User: The target is the bacillithiol system redox-active protein YtxJ from a Planctomycetota bacterium.

Target sequence: MSSTAITNETALREWISSDEPRWLFKHSNACGISTAAFDAYHEHLQVHPEQPSAHLVIQTHRPLSNLTAEILGRVHQSPQLFLIRGGEVLWTATHWSISAAAMASAWDAHAA

Starting minibinder: NKEFQSAAFSAVEEFFDKEFGDLVDEDEFERALDKIANIEDEEEFLRELMKIFLKFYRKYERLR

Folding the sequences together gives this model.
Amino acid sequence: MSSTAITNETALREWISSDEPRWLFKHSNACGISTAAFDAYHEHLQVHPEQPSAHLVIQTHRPLSNLTAEILGRVHQSPQLFLIRGGEVLWTATHWSISAAAMASAWDAHAA
Amino acid sequence: NKEFQSAAFSAVEEFFDKEFGDLVDEDEFERALDKIANIEDEEEFLRELMKIFLKFYRKYERLR
């Protein structure tokens, strides 16, 4: 199952508050760092399609990016990937730290 | 290994988010950071990052 695009506040709040572990990727479509990180994110999800995953695009949904930072209590970075459960950040990475290997390790350590 | 560059980007991103918030044009700011993303020499990276910092600091300071 591919990552779900979050495009409204209700969807974002429901995604973050769920008691099942899940990914949330904040993607910038203006930079190569985010493009490479997003490719790695999808590479991981191809191997682990059972892991619930969603993303938002900062350029087209800036209010949702701002709301994510507010709800999670984490300063905005770009790109930024969260592993969350029940409104809490279990693990996070930014920039070049977003890799398929890092995601696999994070899921095993925090969500499995 | 990009740990130094990532930490430097994070510090600058945090500063601009906290200081200027929605005044930050994410497209121009992120494109500027992306242009120096592949500089491996740390001293050169910091010099280029400081140029970007001062450019956008001056720009957004005038807007508020």

Every structure and effect on binding here comes from computation, not experiment.

Is it correct that the binder's E13G variant outperforms the starting design?

Reply: No, it is predicted to underperform. In the binder's first helix, E13 rests against target Q77 and hydrogen-bonds to target H95. Glycine has no side chain for either role and tends to loosen helices, which may be why the variant has no reliable placement.

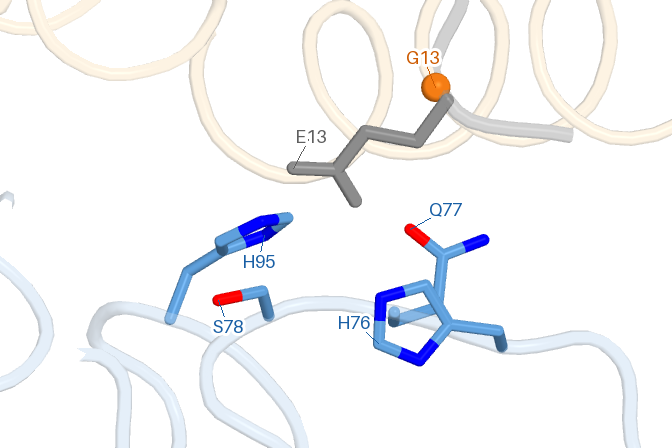
E13G near target Q77 and H95, with the old side chain gray, the new one orange and target residues blue. In every panel, a dashed line is a polar contact in that particular model; a bond that most other predictions lack is treated as absent in the text.

User: What happens to binding with S10L/E14D?

Reply: Predicted binding drops sharply. On the first helix, binder S10 hydrogen-bonds to target Q77 through both backbone and side chain, while binder E14 lies against target V75. Leucine removes the hydroxyl and aspartate shortens the reach, but the new contacts are uncertain and neither edit can be blamed alone.

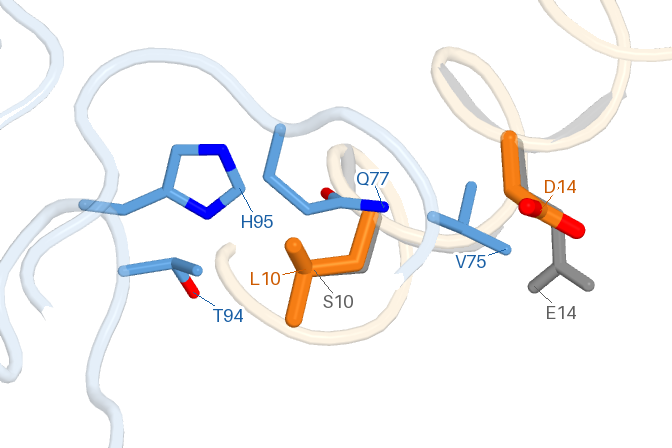
S10L/E14D laid onto the earlier design's pose, near target V75 and Q77.

User: Is E13L a stronger or weaker binder than the running best?

Reply: Weaker, by prediction, with no dependable bound arrangement. Leucine suits a helix and offers bulk, yet cannot replace the hydrogen bond to target H95. Together with the glycine result, this suggests binder position 13 needs a polar tip.

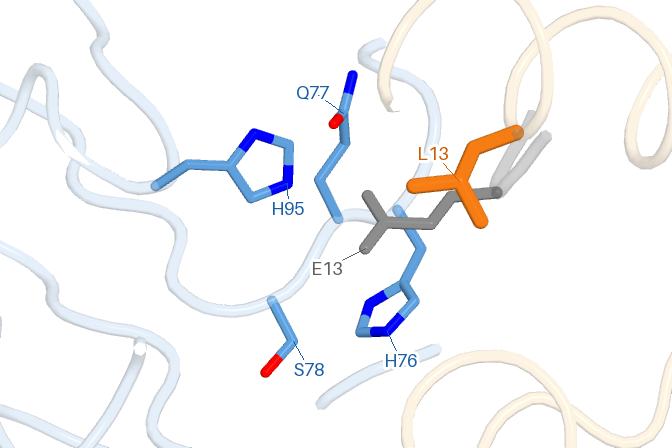
E13L beside target Q77 and H95.

User: Does V24T/A37V make the association less stable?

Reply: Yes, the modelled association is less stable. The backbone of binder loop residue V24 hydrogen-bonds to target R62, whereas threonine makes no lasting contact. In the second helix, binder V37 meets target I33 and W96 as alanine does. Binder E26 also loses target I58, and binder E30 its hydrogen bond to target Q59, so either edit may shift that helix.

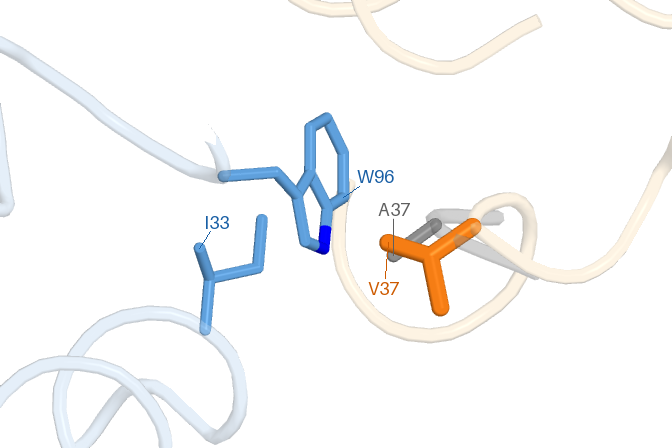
A37V beside target I33 and W96.

User: Would it be correct to say E13S/E26P outperforms the running best?

Reply: No, it is expected to underperform. Binder S13 only grazes target Q77 and lacks the bond to target H95. In the second helix, binder P26 still touches target R62 but gives up glutamate's contact with target I58 and hydrogen bond to target H76. Binder S10 loses a bond to Q77 too. Both replacements may simply be too short.

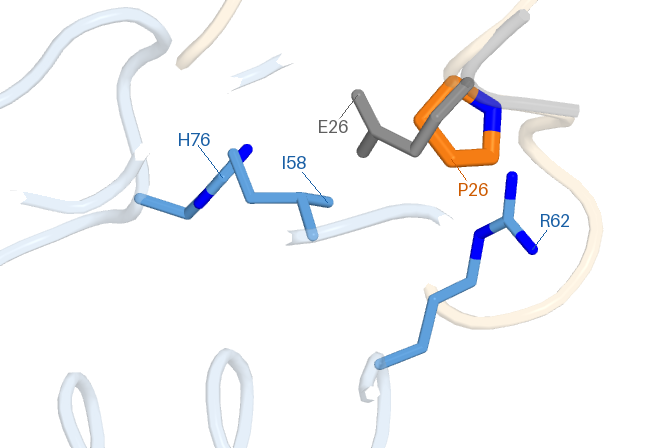
E26P among target I58, R62 and H76.

User: If S10D is introduced, what happens to binding?

Reply: Computed binding decreases. A carboxylate replaces the hydroxyl that bonds to target Q77, and the binder's position becomes uncertain. Aspartate's side chain cannot donate a hydrogen bond, and its charge may be costly to bury here.

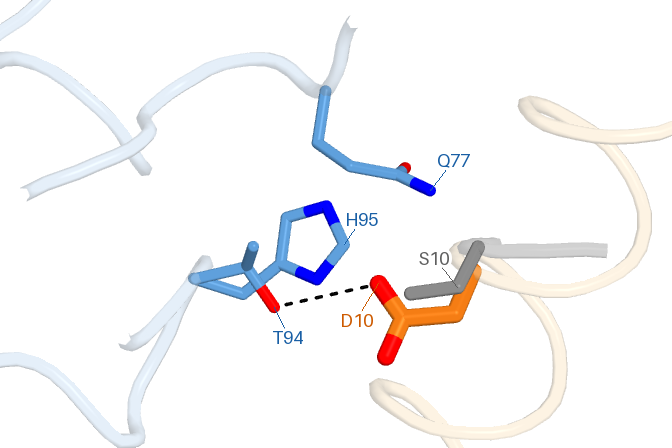
S10D near target Q77, T94 and H95.

User: Is S6N/E14W stronger or weaker than the running best?

Reply: Weaker, in the prediction. Binder S6, on the first helix, hydrogen-bonds to target H95 and leans on target W96, while binder E14 touches target V75. The replacements cannot be placed reliably. Asparagine's poor fit to helices or tryptophan's bulk could be responsible.

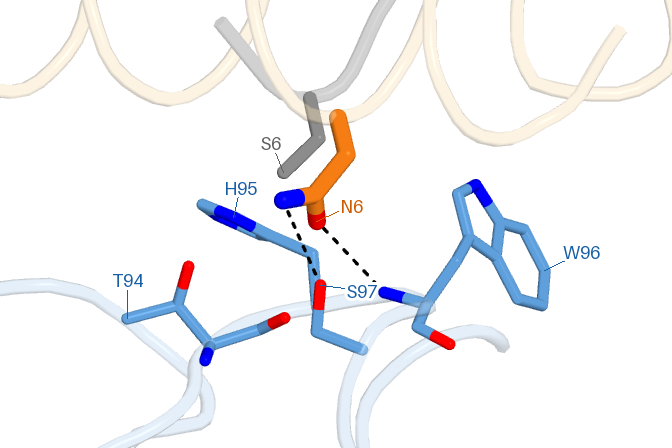
S6N beside target H95 and W96.

User: Does D22N destabilize the association?

Reply: No, predicted stability is about the same. Acid and amide both hydrogen-bond from this binder loop to target N66, so the charge seems dispensable. The starting design remains the running best.

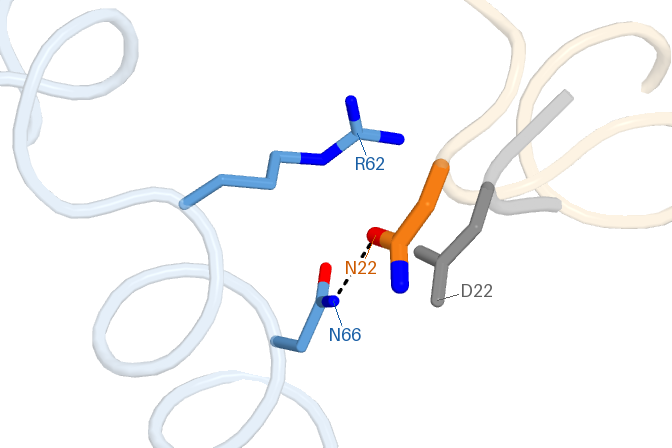
D22N near target R62 and N66.

User: Is it correct that E30D outperforms the running best?

Reply: Correct, it is predicted to bind better, and E30D is carried forward. This second-helix residue hydrogen-bonds to target S28, Q59 and S78 both before and after, so its partners do not explain the gain. Perhaps the shorter acid gives up less flexibility on settling into this polar patch.

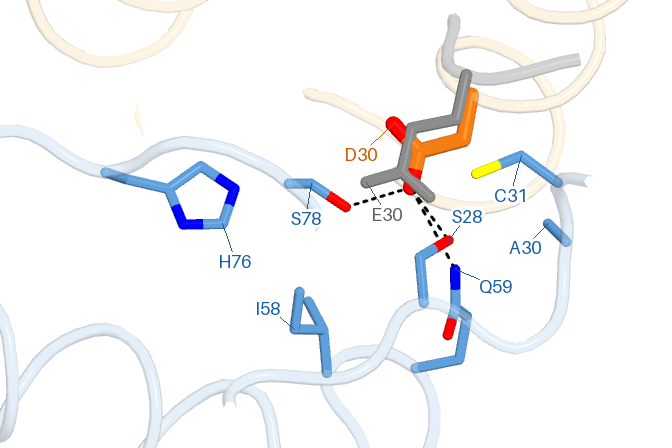
E30D among target S28, Q59 and S78.

User: Suppose V24Y/R31N is added. What happens to binding?

Reply: Modelled binding falls steeply. Binder Y24 loses the backbone bond to target R62, and binder N31 only brushes target A30, where arginine rests. Binder D27 gains a hydrogen bond and packing with target Q59, plus a salt bridge to R62. However, binder D22 and D30 lose their bonds to target N66 and S28 respectively, and binder E26 leaves target I58. The new contacts apparently cannot compensate.

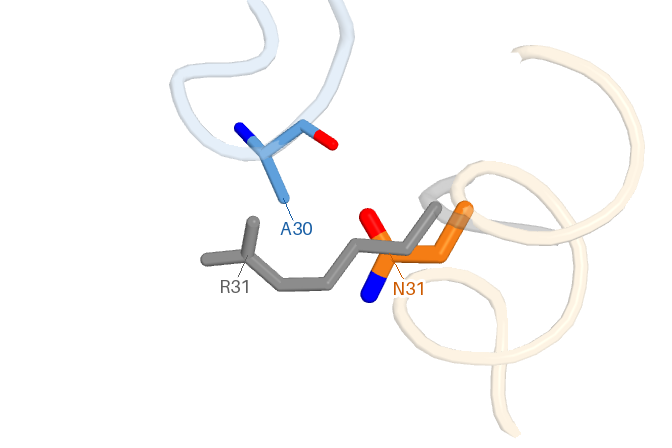
R31N beside target A30.

User: Is K2F stronger or weaker than the running best?

Reply: Much weaker, as predicted. Binder K2, in the N-terminal loop, lies against target W96. Phenylalanine could in principle stack on that ring, but no convincing bound arrangement emerges, so the contacts leave the size of the loss unexplained.

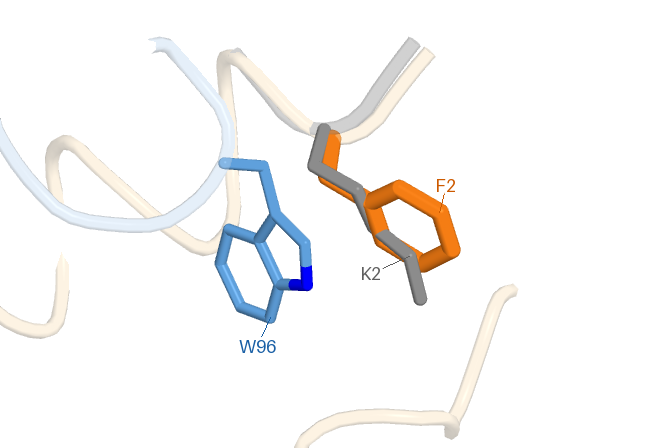
K2F laid onto the earlier design's pose, beside target W96.

User: Does S6L/E26S make the association less stable?

Reply: Yes, it is computed to be far less stable. In the running best, binder S6 bonds to target H95 and touches both it and W96. Binder E26 contacts target I58, forms a salt bridge with target R62 and bonds to target H76. The variant's contacts are uncertain, but serine lacks glutamate's reach and charge, and leucine lacks serine's hydroxyl. Either could matter.

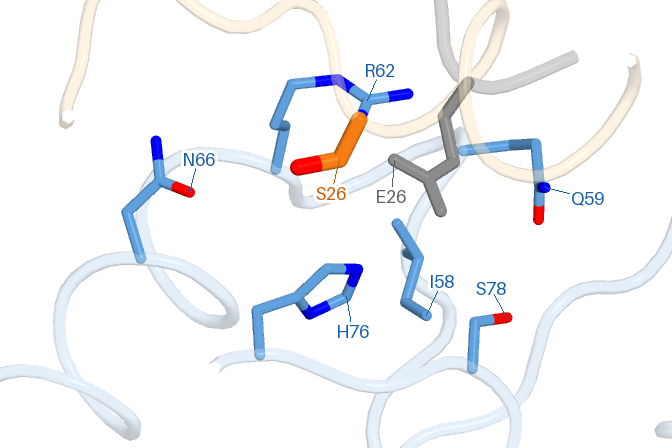
E26S among target I58, R62 and H76.

User: Is it fair to say D17N outperforms the running best?

Reply: No, predicted performance is on par. This first-helix position keeps its contact with target H76, and asparagine adds a hydrogen bond to that residue's backbone. The bond may merely replace one to water, and the edit is not kept.

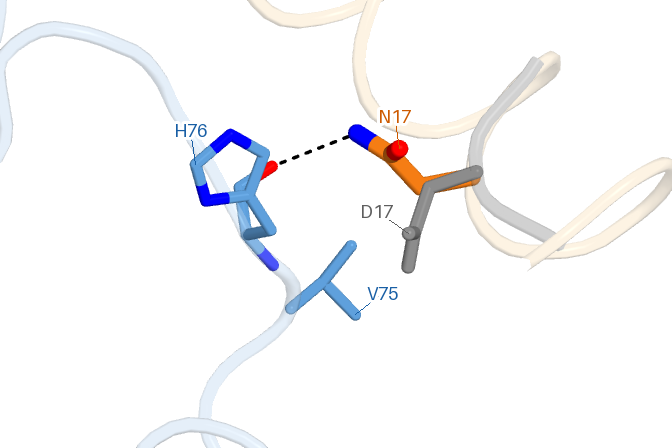
D17N beside target V75 and H76.

User: What does introducing S10Q do to binding?

Reply: Predicted binding stays put, and serine is retained. Binder S10 hydrogen-bonds to target Q77. Glutamine lies against Q77, has a backbone hydrogen bond with it and also bonds to target T94. There seems to be room for a longer neutral polar residue, without clear benefit.

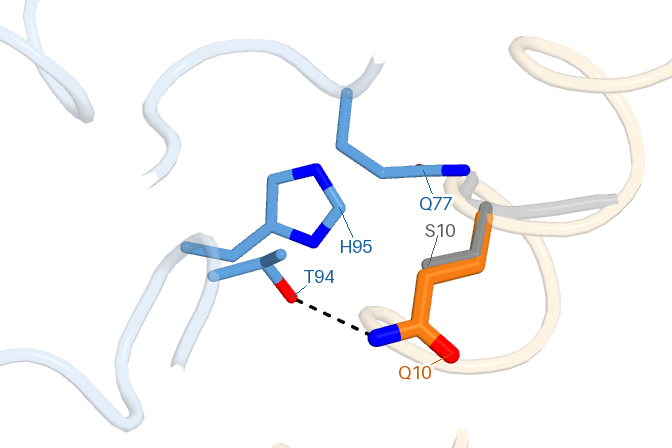
S10Q near target Q77 and T94.

User: Is S6M/E13Q stronger or weaker than the running best?

Reply: Stronger, by prediction, and both edits join E30D in the running best. Binder M6 gives up serine's hydrogen bond to target H95 but lies across target H95, W96 and now S97. Binder Q13 keeps its bond to H95 and trades contact with target Q77 for a bond to the backbone of target S78. Binder F9 also gains contact with H95.

Flexible methionine may mould to the rings, and glutamine can donate a hydrogen bond where glutamate cannot. Because the edits come together, neither earns the credit alone.

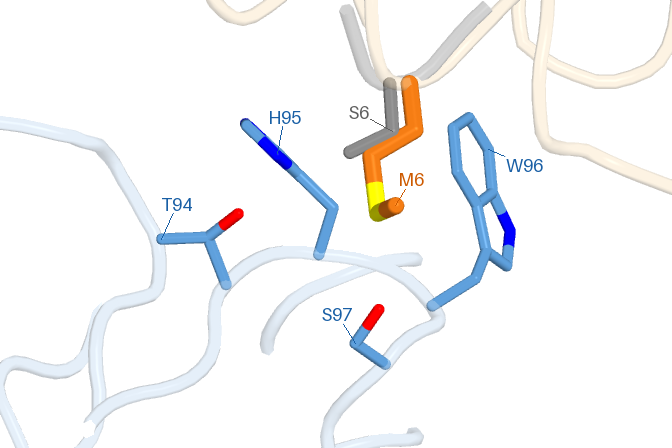
S6M beside target H95, W96 and S97.

User: Does S10L/E26H leave the association less stable?

Reply: Yes, expected stability is far lower. Binder S10 has a backbone bond with target Q77, while binder E26 touches target I58 and bonds to target H76. Their replacements have no trustworthy placement. Leucine may suit its polar surroundings poorly, and histidine removes a negative charge near target R62. Both variants containing S10L fare very badly, though neither isolates it.

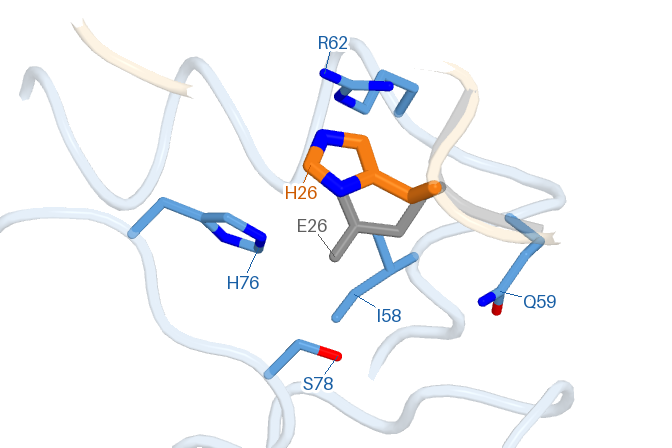
E26H laid onto the earlier design's pose, near target I58, R62 and H76.

User: Is it correct that V24D outperforms the running best?

Reply: No, it is predicted to underperform badly, with no clear docking position. Binder V24 bonds to target R62 through its backbone, so an acid need not help despite the nearby arginine. Valine may instead hold the loop in shape, which would also fit the loss of that bond in the threonine and tyrosine variants.

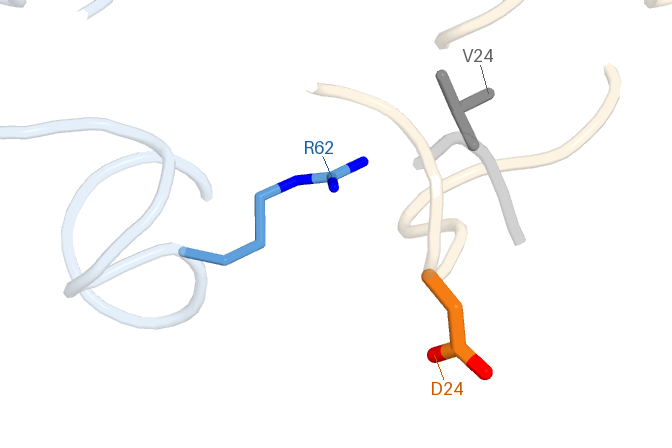
V24D laid onto the earlier design's pose, near target R62.

User: Which design is best overall, and what does this target want from a binder?

Reply: The best is S6M/E13Q/E30D, predicted to bind far better than the start, with a confidently modelled interface.

Its sequence: NKEFQMAAFSAVQEFFDKEFGDLVDEDEFDRALDKIANIEDEEEFLRELMKIFLKFYRKYERLR

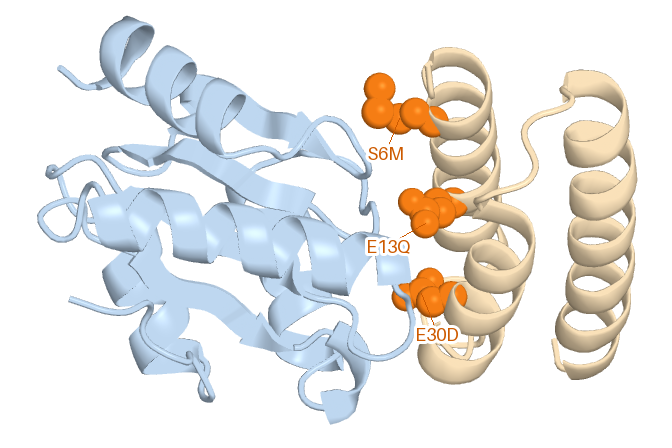
The final complex, with the target pale blue, the binder pale orange and the S6M/E13Q/E30D side chains as orange spheres.

The predictions favor covering target W96 and its neighbours I33 and H95 with largely nonpolar surface, supplied by binder M6, F9 and A37 and flanked by K2 and Q5. At binder position 13 they favor a long polar side chain that reaches target H95, with glutamine doing best when paired with M6.

On the binder's second helix, they favor a short acid at 30 for target S28, Q59 and S78, and keeping glutamate at 26 for target I58 and H76. Binder D34 meets target C31 and G32, though no variant tests it. In the binder's loop, valine at 24 preserves the backbone bond to target R62. Binder position 10 accepts serine or glutamine, and 17 and 22 accept aspartate or asparagine.

The binder edits disfavored on their own are K2F, S10D, E13G, E13L and V24D. Leucine at 6 or 10 and replacements of E14 or E26 also look risky, although that evidence comes only from paired edits.